Fitting an antibody to a fungal A/B barrel protein

The surface this antibody covers is mostly helical: a stretch rich in charged side chains, a hydrophobic patch at its end, and a neighbouring loop and helix to one side. It belongs to a stress-response A/B barrel domain-containing protein from Agaricomycetes. All structures and outcomes here come from computation, with nothing measured at the bench.

The target sequence: MSTTSADPAISRFLGFKFKEGTTDEQKANAVKGLFKLYEDLARYVNQGPVGGKSLAQGPSRRFDYMFTVEFKNAAARDAFSASPEHEGGKTRLAPIVEDVLAYDYVKEEYGF

The starting antibody Fv: VH: DVQLQESGPGLVKPSQSLSLTCSVTGYSIGYFLTDNWIRQFPGNKLEWMGYISYDGNTFYNPSLKNRVSITRDTSKNQFFLKLNSVTAEDTARYYCTRNYGSDQYWGQGTLVTVSA VL: DIVMTQSQKFMSTSVGDRVSITCKASQNVDFSLAWYQQKPGQSPKLLIYSASFRYTGVPDRFTGSGSGTDFTLTINNMKSEDLADYFCQQYYEMPFTFGAGTKLELK

Computed backbone of the complex, before any changes:
Amino acid sequence: MSTTSADPAISRFLGFKFKEGTTDEQKANAVKGLFKLYEDLARYVNQGPVGGKSLAQGPSRRFDYMFTVEFKNAAARDAFSASPEHEGGKTRLAPIVEDVLAYDYVKEEYGF
Amino acid sequence: DVQLQESGPGLVKPSQSLSLTCSVTGYSIGYFLTDNWIRQFPGNKLEWMGYISYDGNTFYNPSLKNRVSITRDTSKNQFFLKLNSVTAEDTARYYCTRNYGSDQYWGQGTLVTVSA
Amino acid sequence: DIVMTQSQKFMSTSVGDRVSITCKASQNVDFSLAWYQQKPGQSPKLLIYSASFRYTGVPDRFTGSGSGTDFTLTINNMKSEDLADYFCQQYYEMPFTFGAGTKLELK
């Protein structure tokens, strides 16, 4: 079941897995950079990033950090994604990140 | 096993446009993929000219004052450089590169001379 | 633009020496710093990324260090095949910029 808002907000679920050998300082700087990116582009964003380090254990752990964000609408999400600031963030992360999960969706009400 | 090769005219007249092709062989797919153009001037100075991202977004060095465009043909695994209104100061060896995570691939470079 | 400064344009060295090449950024670039080696007639080759990570196939005698604004590439037990130009490059923010290079020469 979906809602038909004329211009719905867009939710994003993010996950990051860092490469082996990435130091704790590099990971901390990467997370700080993520927060700064969203602060610099706050005009497109309703909420977030909100999240932290994964509690998953053992070899089945896929992602080290997970965050949620909400964009004002699809146009805001697209402008965010096309910005030089966002591409700069991707370029800084690319060499130290093994895998990224990024899924966008519109929140739905299920009535229960 | 990714390989890159630049191609295009080695001589361009002032005020014309420089057009280069980078042909890529091998497979690279990913969120962090960027296809770049970098040039090296006489005297060895390196300049990043811009890139096109996996999503097709383009980003350019402001020093080129909007003279540059980078495009891609994914069906041929090629990407292109166009530099408008060239002068002798655009004489350089032009390299195409692909970044893919921590992996980086360079072409051998092609010399472009701008001369009347 | 972030200016990358390699204050030594030339360095004379001998086989077996420990050589340190410096690079200074005009503003903070965190760990987003790469080092390249270039020999005559060849394209630049990535040696170090993220300030200290060796690229695939790079011998462990090459080490990178530093963060923020001050970076060093160190070659331990210098070999004749290491005679080349060395460039630093920041990829912290666009436009990405290179140092002017340091040429290693044999004494």

Numbering runs sequentially along each chain, not by an antibody scheme. Binder residues are always labelled heavy or light, and unlabelled residues are the target's. The heavy chain lies mainly along A82 to V100, while the light chain shares T91 to P95 and reaches across to G21, E25 and Q26. Each candidate is made from, and compared with, the baseline, meaning the best design so far.

1. The first candidate is heavy S102A + light Y49W. Heavy S102, in CDR-H3, hydrogen-bonds to K19 and rests against P95, which the framework residue light Y49 also touches. Introduce the pair and what you get is a decline in predicted binding, so neither is kept. The tryptophan still meets P95, but the alanine only grazes its neighbours. Light S50 also loses its backbone hydrogen bond to Q26, and light F53 leaves T22. The missing serine hydroxyl or the larger ring could be responsible.

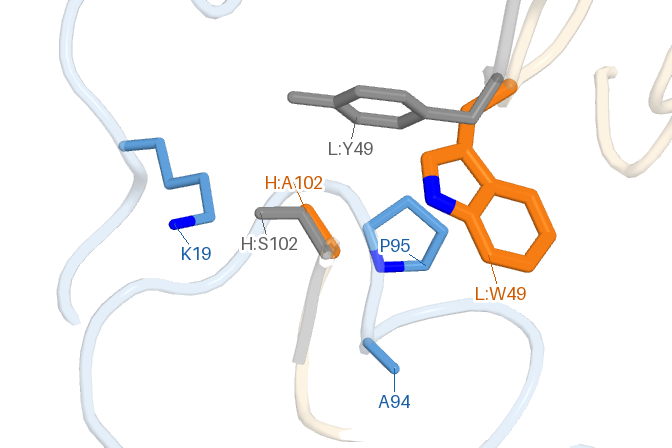
Heavy S102A + light Y49W, with old side chains in gray, new ones in orange, and the target's K19, A94 and P95 in blue. In every panel, a dashed line is a polar contact in that particular model; the text goes by what most predictions agree on, which may be fewer bonds.

2. Heavy F32, in CDR-H1, nestles against K90, L93, A94, V97 and V100. Heavy F32R renders the binder far less potent at binding the target in the prediction, and it is dropped. The model finds no reliable pose, so the arginine's contacts are unknown. A positive charge is plausibly unwelcome between a lysine and a hydrophobic patch.

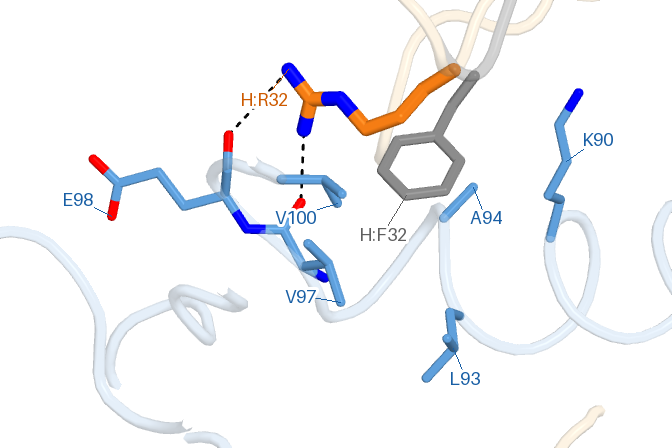
Heavy F32R near K90, L93, A94, V97 and V100.

3. Light S52, in CDR-L2, has no consistent contact with the target. When you put light S52N into the binder, predicted affinity holds roughly steady, and the baseline stays. The longer amide just brushes Q26, apparently too lightly to matter.

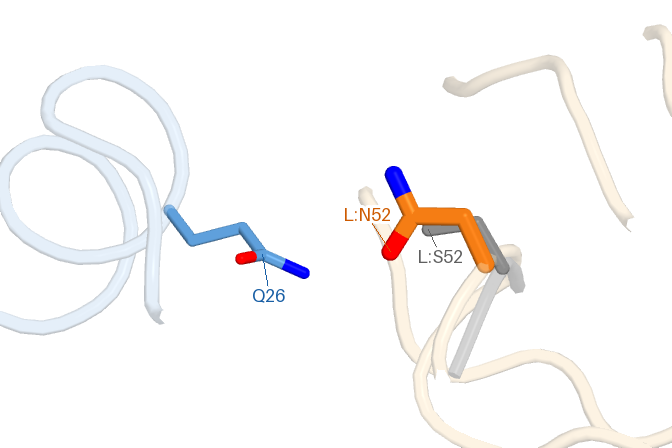
Light S52N beside Q26.

4. Heavy F32H puts a smaller, polar ring in place of the phenylalanine that spans K90 to V100. Introduce it and what you get is an improvement in predicted binding, making this the new baseline. The histidine sits against K90, T91 and A94 and hydrogen-bonds to T91. Heavy Y31 gives up its backbone hydrogen bond to K90 but gains contact with A94 and V97, and light Y49 picks up a hydrogen bond to K19. The likely benefit is a division of labour: histidine supplies a polar partner for the threonine while the adjacent tyrosine covers the hydrophobic patch.

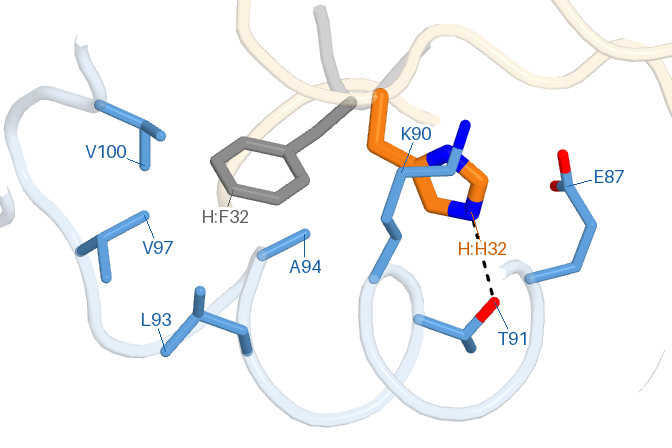
Heavy F32H among K90, T91, A94, V97 and V100.

5. Light Y91N + light Y92A changes neighbouring tyrosines in CDR-L3. The first lies against T91, R92 and P95, and the second lies along R92, with a backbone hydrogen bond to it. The pair renders the binder much less potent in the model, which can no longer place it with confidence, and both are discarded. Broad rings suit proline and the long arginine side chain, so removing both probably strips away too much contact, though their separate contributions are unknown.

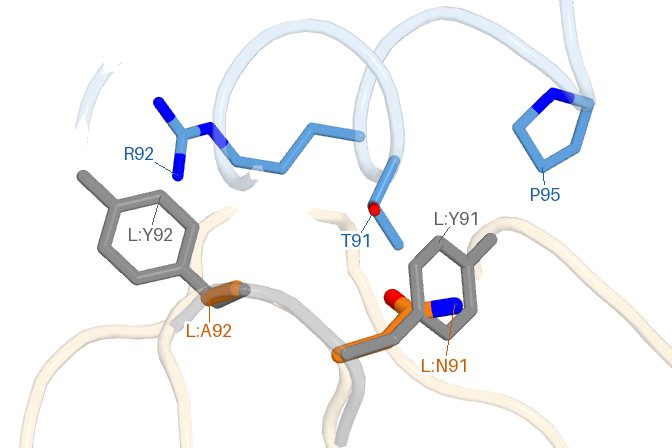
Light Y91N + light Y92A, laid onto the baseline's pose beside T91, R92 and P95.

6. Next is heavy G101Y + light S50I. The CDR-H3 glycine only skims A94 and P95, while the CDR-L2 serine has a backbone hydrogen bond to Q26. When you put both into the binder, predicted affinity falls, and the baseline stands. The tyrosine reaches V97 and D99, and the isoleucine meets P95 and I96. However, heavy H32 loses its hydrogen bond to T91, and heavy Y31 leaves A94 and V97. The added bulk seems to displace better contacts than it creates.

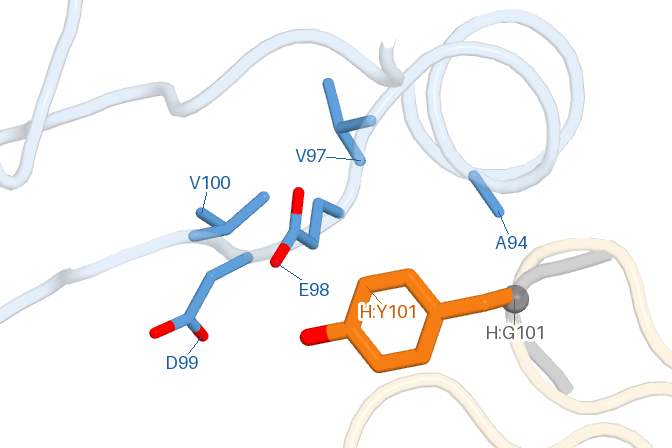
Heavy G101Y with A94, V97, D99 and V100.

7. Heavy Y31 now covers K90, A94, V97 and V100, while light S32, in CDR-L1, is at the fringe of R92. Introduce heavy Y31F + light S32D and what you get is a steep decline in predicted binding, so neither carries forward. There is no trustworthy pose to explain it. An aspartate near an arginine looks attractive on paper, but the cost could lie in burying that charge or in removing the tyrosine's hydroxyl.

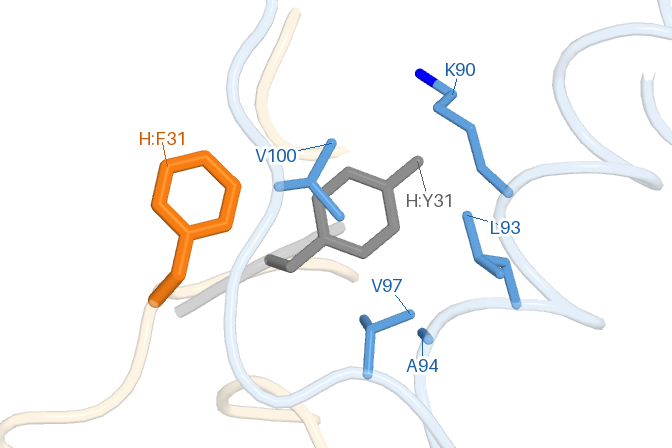
Heavy Y31F, laid onto the baseline's pose near K90, A94, V97 and V100.

8. Heavy F59, in CDR-H2, rests on S83, P84 and E87, and light M94, in CDR-L3, also touches E87. Heavy F59Y + light M94H renders the binder far less potent by prediction, and the pair is set aside. The pose is too uncertain to read. Both substitutions add polar groups around E87, where they may lack room or suitable partners.

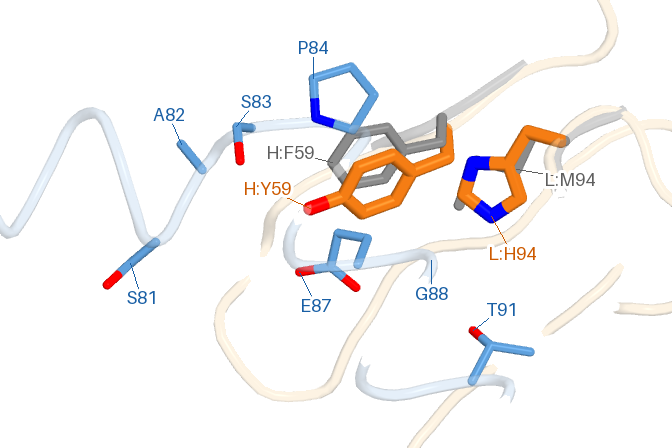
Heavy F59Y + light M94H, laid onto the baseline's pose around S83, P84 and E87.

9. Heavy F59I + light S52N replaces that same phenylalanine over S83, P84 and E87, along with the serine that has no steady partner. When you put these into the binder, predicted affinity rises, and both join the baseline. The isoleucine keeps P84 and E87, and the asparagine now hydrogen-bonds to Q26. Heavy N57 gains a hydrogen bond to E87 and heavy D55 regains its salt bridge with K90, although heavy H32 leaves A94. A smaller side chain may let CDR-H2 settle more closely. Light S52N was neutral alone, but on an earlier baseline, so the gain belongs to the pair.

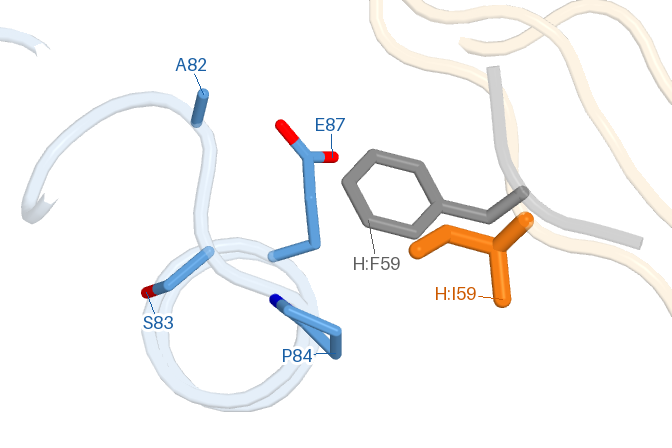
Heavy F59I next to A82, S83, P84 and E87.

10. Heavy H32F restores the original ring where histidine touches K90 and hydrogen-bonds to T91. Introduce it and what you get is a decline in predicted binding, so histidine stays. Phenylalanine returns to A94, V97 and V100, and heavy S53 gains a hydrogen bond to E87. But the ring cannot bond to T91, and heavy Y31 loses A94 and V97. This mirrors candidate 4 and supports the idea that histidine is the better companion for that tyrosine.

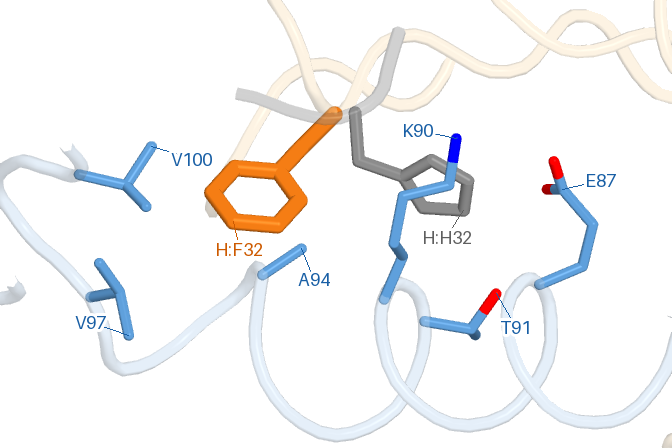
Heavy H32F among K90, T91, A94, V97 and V100.

11. Heavy D55E + light Y92F alters the CDR-H2 aspartate paired with K90 and the tyrosine lying along R92. The combination renders the binder neither more nor less potent in the prediction, and it is not adopted. Glutamate keeps the salt bridge but comes close to the like charge of E87. Phenylalanine keeps both the packing and the backbone hydrogen bond with R92, which suggests the hydroxyl is dispensable here.

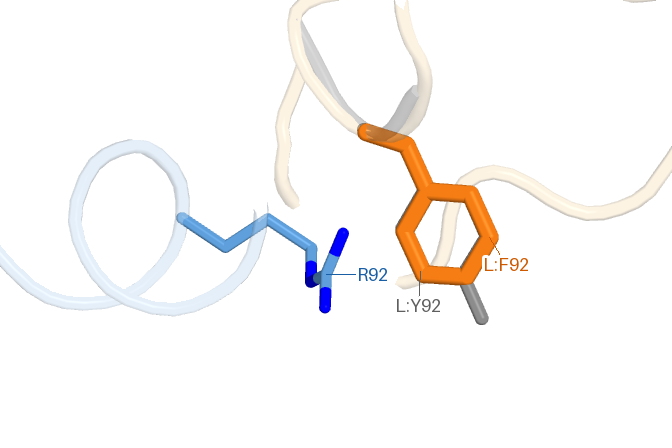
Light Y92F alongside R92.

12. Light F31, in CDR-L1, leans on E25 and Q26. When you put light F31Y into the binder, predicted affinity falls, so phenylalanine remains. The tyrosine keeps those contacts and adds a hydrogen bond to E25, while light N52 loses its own to Q26. This looks like a poor trade, perhaps because the glutamate is already well served by water.

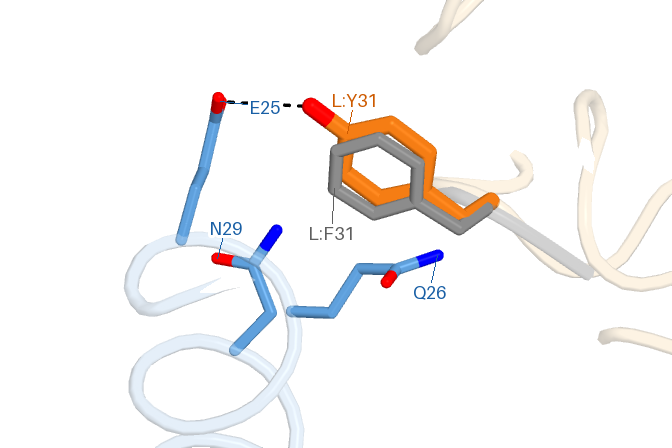
Light F31Y with E25, Q26 and N29.

13. Heavy Y51, in CDR-H2, presses against E87 and hydrogen-bonds to both E87 and T91. Introduce heavy Y51Q and what you get is a large decline in predicted binding, leaving the baseline unchanged. Glutamine hardly reaches either partner. Light M94 gains contact with G88, but heavy Y31 leaves K90, light Y91 leaves T91, and heavy D55 ends up near the negative charge of E87. The rigid ring probably holds its hydroxyl in a position that a shorter, flexible amide cannot match.

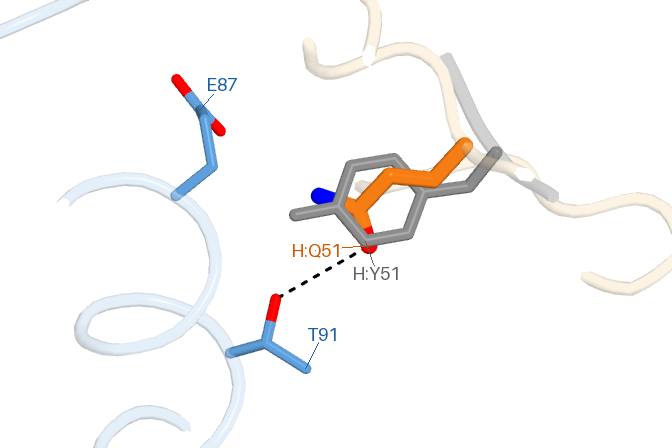
Heavy Y51Q facing E87 and T91.

14. Heavy S102W replaces the small serine that hydrogen-bonds to K19 and touches P95. It renders the binder much less potent in the model and is not kept. Tryptophan lies against K19, P95 and E98, and light F53 also meets K19, but the serine's hydrogen bond is gone. The alanine in candidate 1 lacked that bond too, so a small hydroxyl-bearing residue seems to suit this spot, though that evidence is clouded by a second substitution.

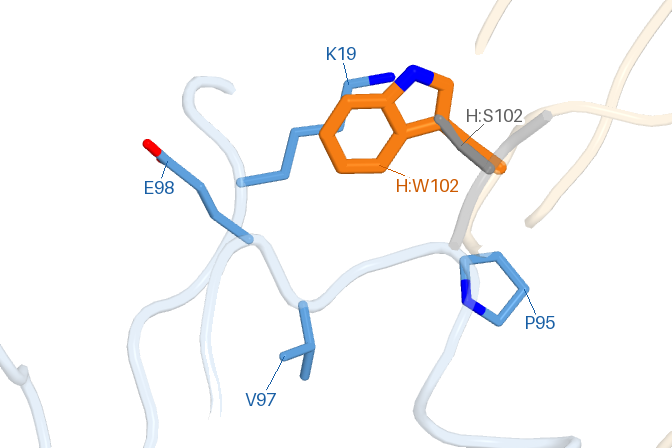
Heavy S102W against K19, P95, V97 and E98.

15. Heavy Y31K swaps out the ring covering K90, A94, V97 and V100. When you put it into the binder, predicted affinity falls, and the tyrosine is retained. Lysine finds no lasting contact, and both heavy H32 and light Y91 lose their packing on T91, although light F53 gains I96. As with arginine next door, a positive side chain seems ill suited to hydrophobic ground beside K90.

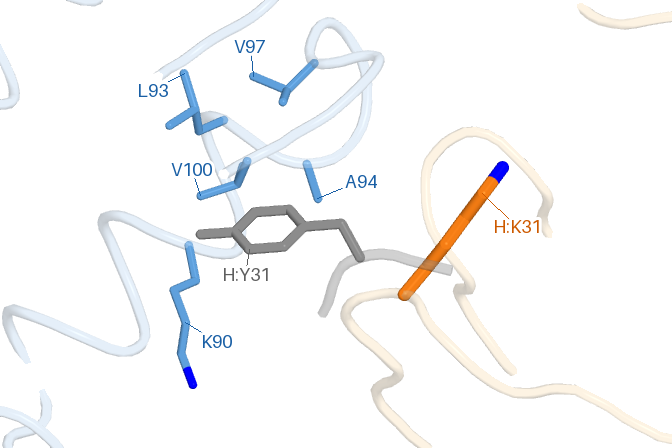
Heavy Y31K near K90, L93, A94, V97 and V100.

16. Heavy N57, in CDR-H2, touches A82 and hydrogen-bonds to E87 and the backbone of S81. Introduce heavy N57D and what you get is a decline in predicted binding, so the baseline stands. Aspartate still touches E87 but makes neither hydrogen bond, and heavy Y51 loses its bond to T91. The shape hardly changes, so the likely cause is replacing a hydrogen-bond donor with a negative charge beside a glutamate.

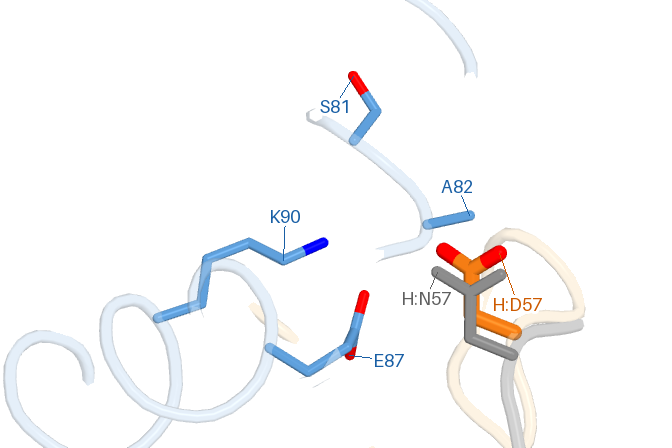
Heavy N57D with S81, A82, E87 and K90.

The best design overall is candidate 9, which differs from the start by heavy F32H + heavy F59I + light S52N. It is predicted to bind far better than the starting antibody, and its interface is modelled with confidence.

Its sequence: VH: DVQLQESGPGLVKPSQSLSLTCSVTGYSIGYHLTDNWIRQFPGNKLEWMGYISYDGNTIYNPSLKNRVSITRDTSKNQFFLKLNSVTAEDTARYYCTRNYGSDQYWGQGTLVTVSA VL: DIVMTQSQKFMSTSVGDRVSITCKASQNVDFSLAWYQQKPGQSPKLLIYSANFRYTGVPDRFTGSGSGTDFTLTINNMKSEDLADYFCQQYYEMPFTFGAGTKLELK

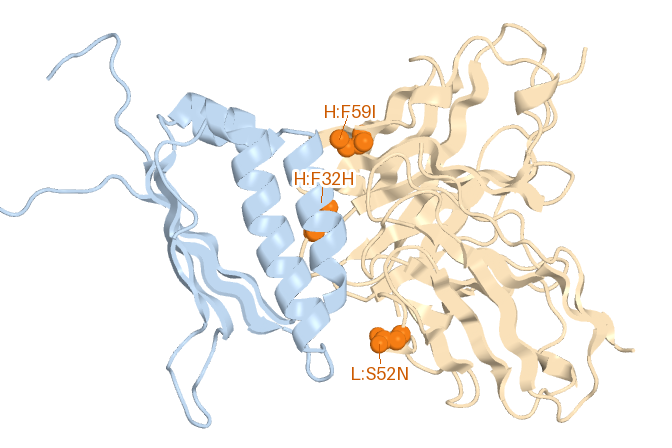
The whole final complex, with the target in pale blue, the binder in pale orange, and side chains that differ from the start as orange spheres.

So what does this target want? The predictions favor well-placed polar partners along the helix carrying E87, K90 and T91: tyrosine at heavy 51, histidine at heavy 32, a neutral amide at heavy 57, and an acid at heavy 55 to pair with K90. They favor tyrosine at heavy 31 over the A94, V97 and V100 patch, and aromatic rings at light 91 and 92 against R92 and P95. At the edges, they favor serine at heavy 102 for K19, phenylalanine at light 31, and the combination of isoleucine at heavy 59 over P84 with asparagine at light 52 beside Q26.

They argue against positive charges at heavy 31 and 32, a negative charge at heavy 57, and bulky additions in CDR-H3. Extra contact is no guarantee of better predicted binding here, so check what each substitution costs its neighbours.